Student: The target is a response regulatory domain-containing protein from Desulfosarcina, possibly just one domain of it, and the binder is a nanobody.

Target sequence: MTKPYHLLIADKNPHIRNFLKREFTASGYIVHLAETGKELLNITYGPTPLDLLIIDPDFPDADESYLTKKLQNRMPQLPVVLHTLNTELDTGFPPLRVAQLIEKDGSSVENLKQAVAKMLAALVP

Starting nanobody: QVQLVESGGGLVQAGGSLRLSCAASGFTKPIWLMAWYRQAPGKEREWVAAISLIIDTTKYADSVKGRFTISRDNAKNTVYLQMNSLKPEDTAVYYCYVTSPDGYWGQGTQVTVSA

In silico complex, binder last:
Amino acid sequence: MTKPYHLLIADKNPHIRNFLKREFTASGYIVHLAETGKELLNITYGPTPLDLLIIDPDFPDADESYLTKKLQNRMPQLPVVLHTLNTELDTGFPPLRVAQLIEKDGSSVENLKQAVAKMLAALVP
Amino acid sequence: QVQLVESGGGLVQAGGSLRLSCAASGFTKPIWLMAWYRQAPGKEREWVAAISLIIDTTKYADSVKGRFTISRDNAKNTVYLQMNSLKPEDTAVYYCYVTSPDGYWGQGTQVTVSA
């Protein structure tokens, strides 16, 4: 029996978090949510098994460079999908395992699902 | 041994064109993303363009949109940056960056655009 993958969705917007949770849970993933930068770091350094991070790094309680440095130091580092209104790949993100930048719009969830599935499949031996 | 080798830099007059290449070798896992960054003297390294091999999408920094084009050759694991309508502000060392899934940097290639 194949164990399900664990996703962390970190986004300050509750509508996006809840929508993505529904979509990825329906696709067979176990979904964890973070609404603040502090919660994101608590979960990633906590005991919860995680396989992939979907993140909008625009959190009011933490700047992007601080979050990036903390995520970089996690062992092991998580594969990352950036899901933002601005799809620029900031200089702070090269230390992370970024595979995909996806611009938020009304149809972006299908691109997210495809990216997550492809990234996780590439990690399987 | 993972290697990233940039080439194609040089001196060019404003309004001219250059094509940068980054040849990737020694990767044992699939490449996820290939990107170009640049660093001008006295400035922070900044992102220029990226191509994701996961969904095969491209993205550009606002400062280069419409002038630069990123592309790749799947058979050779090579990414290209076609730079047109070059400006003196484009003068920088250009770095190739690749994730697979860890990130790797190239050594850089100098681009100099004279007025």

Which site are we looking at?

Tutor: A surface formed by the target's strand around Q100, its helix from N111 to L123, and neighboring loops. Numbering runs sequentially along each chain, with no antibody scheme. Every structure and binding effect here is computed, not measured.

Student: The starting nanobody is the current lead. What does W32M do in CDR1?

Tutor: The starting design has no reliable placement on the target, so W32 has no assignable partners. The calculation disfavors the mutant. Its placement is also uncertain, leaving the cause open.

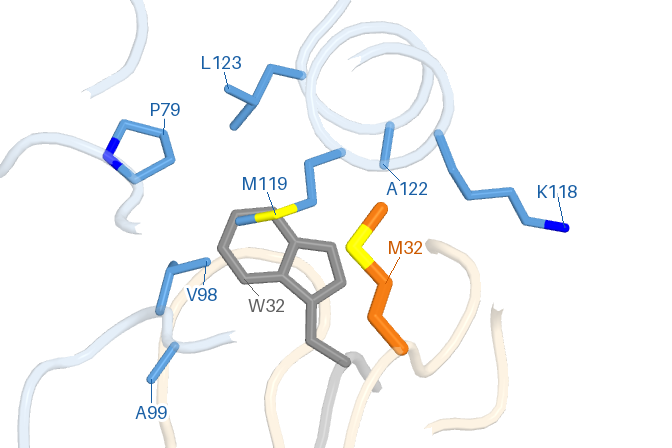
W32M near target P79, A99, M119 and A122, with the old side chain gray, the new one orange and target residues blue. In every panel, a dashed line is a polar contact in that particular model; the text counts only contacts that most of the models share.

Student: And S52N, in CDR2?

Tutor: S52's partners are likewise unknown. Asparagine is predicted to weaken binding, with no dependable structure to show why.

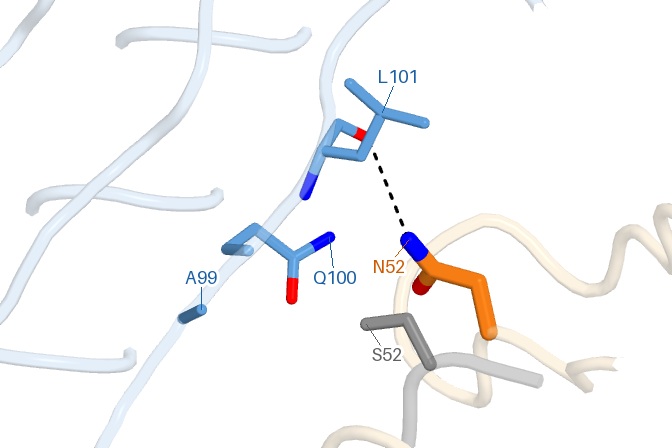
S52N beside target A99, Q100 and L101.

Student: What about a long, charged side chain there, S52R?

Tutor: The calculation disfavors it too. Its position on the target is unresolved, though both results may suggest limited room.

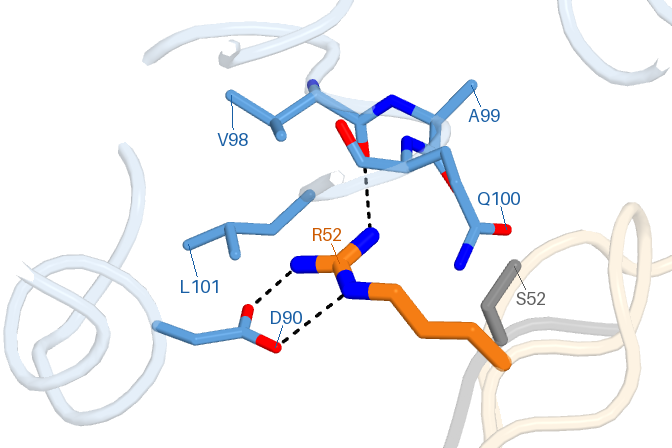
S52R with target D90, A99, Q100 and L101.

Student: What happens with T99S in CDR3?

Tutor: This removes a methyl from a residue with no established contacts. Predicted binding weakens, and the model is too uncertain to explain it.

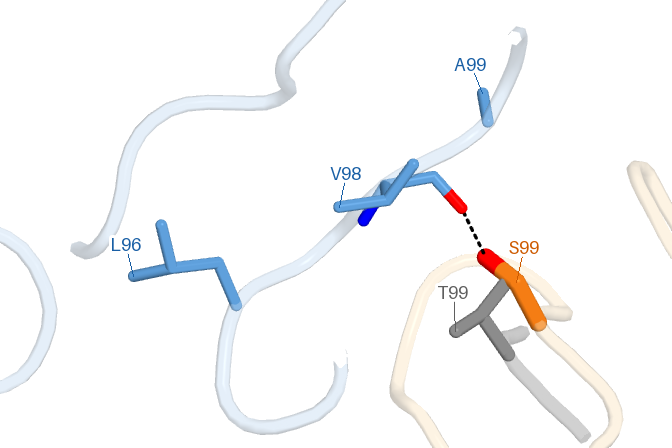
T99S with target L96, V98 and A99.

Student: How does I55M fare in CDR2?

Tutor: I55's partners are undefined, and predicted binding stays about the same. The mutant still lacks a settled placement, and isoleucine stays.

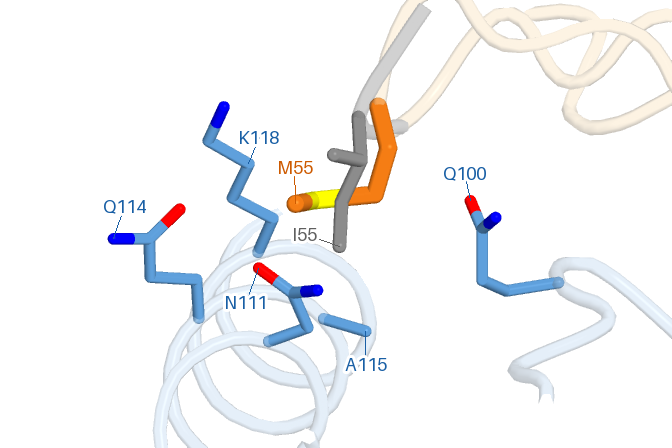
I55M near target Q100, N111, Q114 and A115.

Student: And I55N?

Tutor: That one is disfavored by the calculation. No contacts can be trusted, but comparison with methionine hints at a preference for nonpolar side chains.

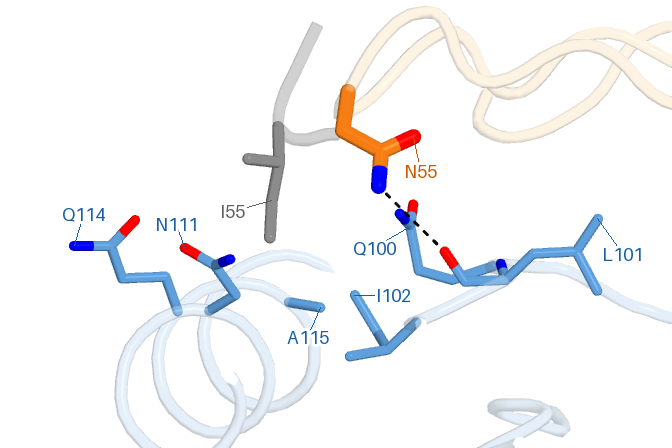
I55N near target Q100, L101, N111 and Q114.

Student: What about L33A in CDR1?

Tutor: L33 has no defined partners in the current lead. Trimming it is predicted to weaken binding, for reasons the uncertain structure cannot reveal.

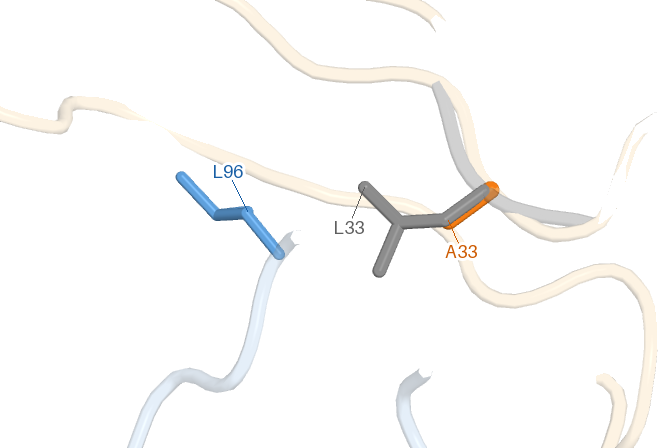
L33A near target L96, with the old binder laid onto the new pose.

Student: And L33I, which keeps the size?

Tutor: The calculation disfavors it as well, again without a credible placement. Leucine's shape may matter beyond its hydrophobicity.

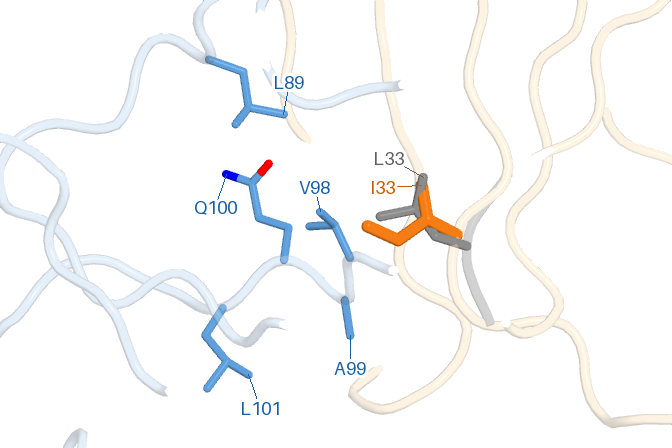
L33I with target L89, V98, A99 and Q100.

Student: What does G103Q do in CDR3?

Tutor: Glycine has no side chain and, here, no assignable contacts. The mutant is favored by the calculation and becomes the current lead, now with a defined placement. Binder Q103 hydrogen-bonds to target Q77 and the backbone of P95 and L96, and rests against L96 and R97. Its amide probably anchors the nanobody to these loops.

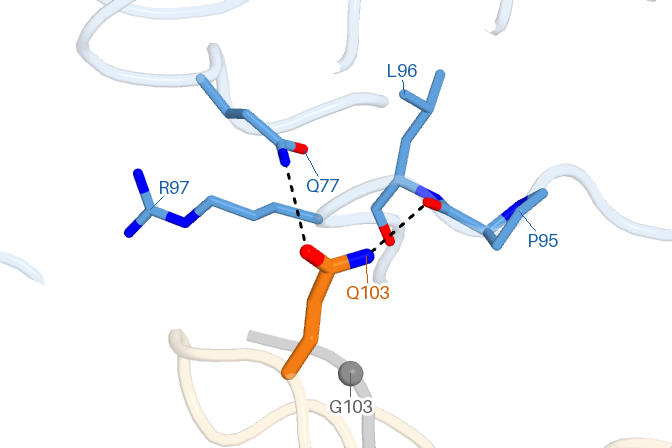
G103Q with target Q77, P95, L96 and R97.

Student: How does L33I behave on this background?

Tutor: Binder L33 now lies against target F93 and A99. Isoleucine is predicted to weaken binding sharply, and the placement becomes uncertain again. Branching next to the backbone may fit poorly here.

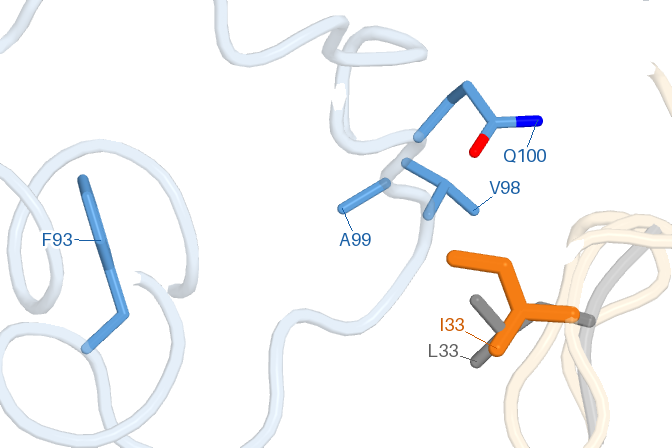
L33I with target F93, V98, A99 and Q100.

Student: And P30T in CDR1?

Tutor: Binder P30 touches A122 on the target helix. The calculation disfavors threonine, and the binder's position is no longer clear. Proline's rigidity may help shape the loop.

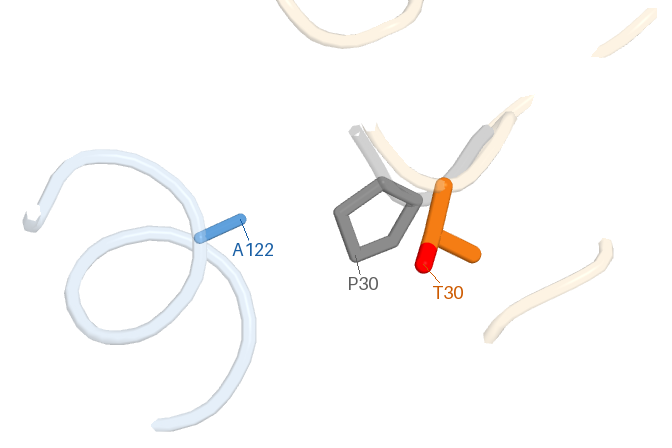
P30T near target A122, with the variant laid onto the earlier design's pose.

Student: What about S52A?

Tutor: In the current lead, binder S52 hydrogen-bonds to target Q100 and the backbone of A99. The mutation is strongly favored by the calculation, so S52A/G103Q becomes the current lead.

A52 simply sits against target Q100. Binder K29 gains hydrogen bonds to the backbone of target A122 and V124, while binder P30 loses target A122 and binder L33 loses target A99. A small nonpolar side chain may let the nanobody settle differently, outweighing serine's lost bonds.

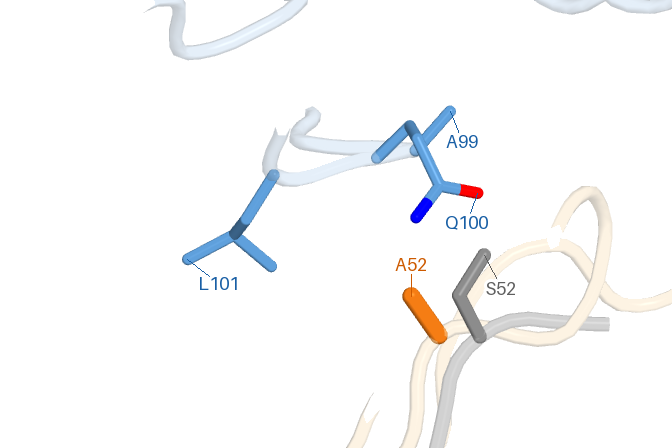
S52A beside target A99, Q100 and L101.

Student: How does W32F fare?

Tutor: Binder W32 contacts target P79, A99, M119 and A122. Phenylalanine is predicted to weaken binding. It keeps the last three and adds K118, but loses P79.

Elsewhere, binder K29 leans on target A122, binder I54 gains target Q114 and a backbone hydrogen bond to Q100, and binder I55 loses its packing against both. Tryptophan's larger ring probably spans this mostly hydrophobic patch better.

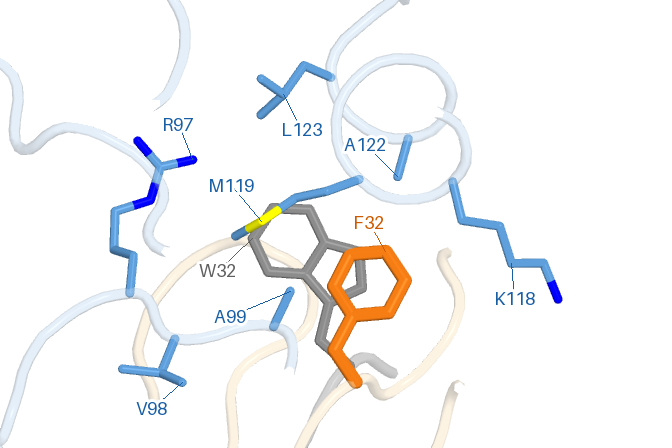
W32F with target A99, K118, M119 and A122.

Student: What about T57H in CDR2?

Tutor: Binder T57 hydrogen-bonds to target Q100. The calculation strongly disfavors histidine. The ring lies against target L101 and E103 instead, the hydrogen bond disappears, and binder I55 stops packing against Q100. It may be too bulky to take threonine's place.

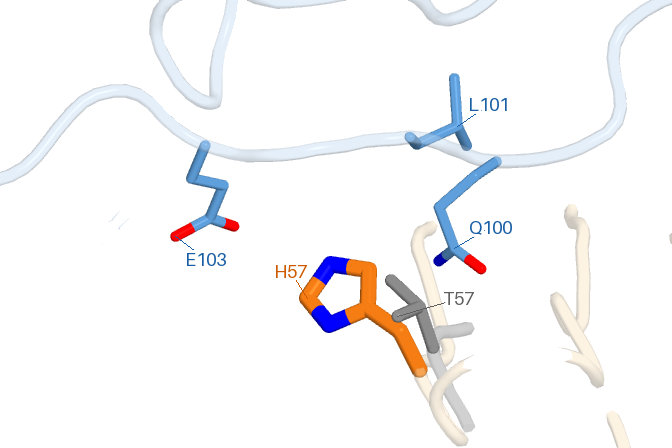
T57H with target Q100, L101 and E103.

Student: And T57V, with nearly threonine's shape?

Tutor: It replaces the hydroxyl with a methyl, and predicted binding weakens, though less than with histidine. Valine only grazes target Q100 and L101, and binder I55 again loses its packing on Q100. Both mutants lack the hydrogen bond, suggesting that the hydroxyl matters.

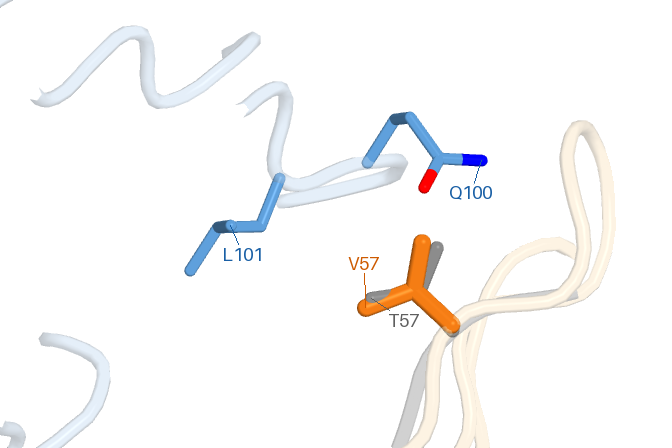
T57V beside target Q100 and L101.

Student: What does I54A do in CDR2?

Tutor: Binder I54 rests on A115 and K118 of the target helix. Alanine is predicted to weaken binding greatly. It still touches both, and its backbone hydrogen-bonds to target Q100 and K118. Binder P30, L33 and K59 gain contacts with target A122, V98 and L101 respectively, while binder K29 loses its bond to V124.

Those contacts do not readily explain so large a drop. Perhaps isoleucine buries nonpolar surface that alanine cannot.

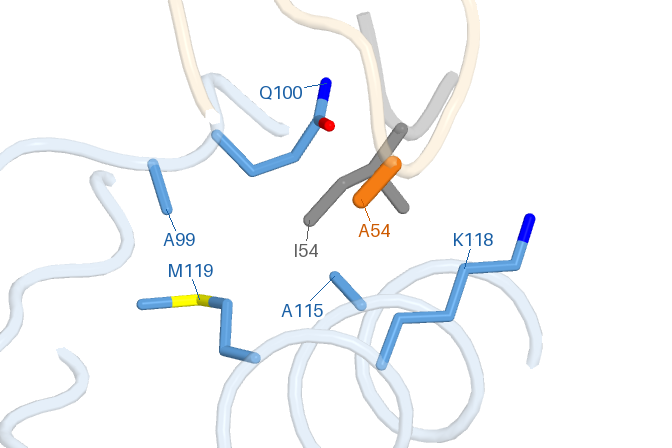
I54A with target Q100, A115, K118 and M119.

Student: And A52D?

Tutor: Binder A52 sits against target Q100. Aspartate is heavily disfavored by the calculation, and the placement becomes unreliable. As with asparagine and arginine, a larger polar group may not fit, and burying a charge would add a cost.

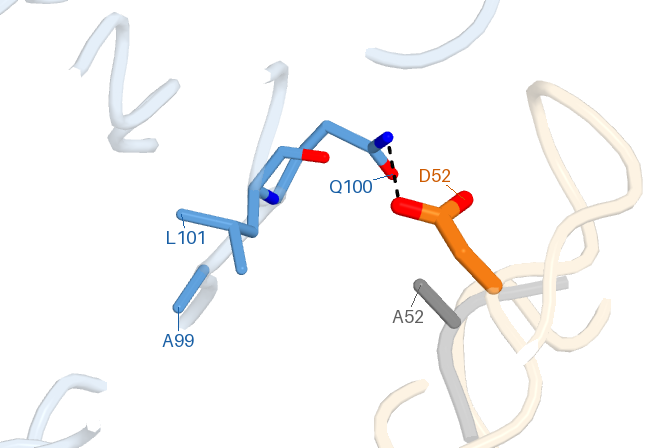
A52D beside target A99, Q100 and L101.

Student: Which design comes out best overall?

Tutor: S52A/G103Q, which the calculation favors far above the start, although its interface is predicted with only moderate confidence.

Its sequence is: QVQLVESGGGLVQAGGSLRLSCAASGFTKPIWLMAWYRQAPGKEREWVAAIALIIDTTKYADSVKGRFTISRDNAKNTVYLQMNSLKPEDTAVYYCYVTSPDQYWGQGTQVTVSA

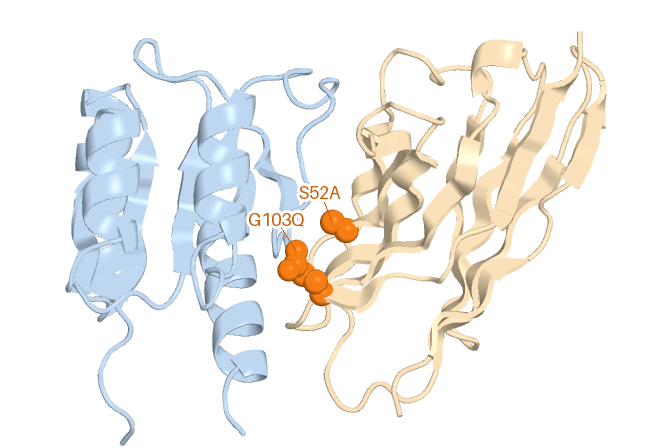
The whole final complex, with the target pale blue, the binder pale orange and the side chains that differ from the start as orange spheres.

Student: So what does this target want from a binder?

Tutor: Along the target strand, the predictions favor a tiny nonpolar residue at binder position 52 and threonine's hydroxyl at 57, both facing Q100. Toward the helix, they favor isoleucine's bulk at 54 against target A115 and K118, and tryptophan at 32, reaching from target P79 to M119 and A122. At the target loops, they favor glutamine at binder position 103, which in this design bonds to Q77 and lies against L96 and R97.

Binder I55 meets target Q100, N111 and Q114, and binder T99 meets target R97 and V98, though both were varied only before the placement was defined. Untested positions also line the modelled interface: binder K29, Y97 and P101 form hydrogen bonds, while framework Y37 and W105 cover target P95 and framework W47 covers L89. Binder D62 lies near target D90, a possible repulsion that is also untested.

The predictions argue against larger or charged side chains at binder position 52, shrinking 32 or 54, and losing the hydroxyl at 57. They also disfavor the replacements tried for binder P30, L33 and T99, and asparagine at 55.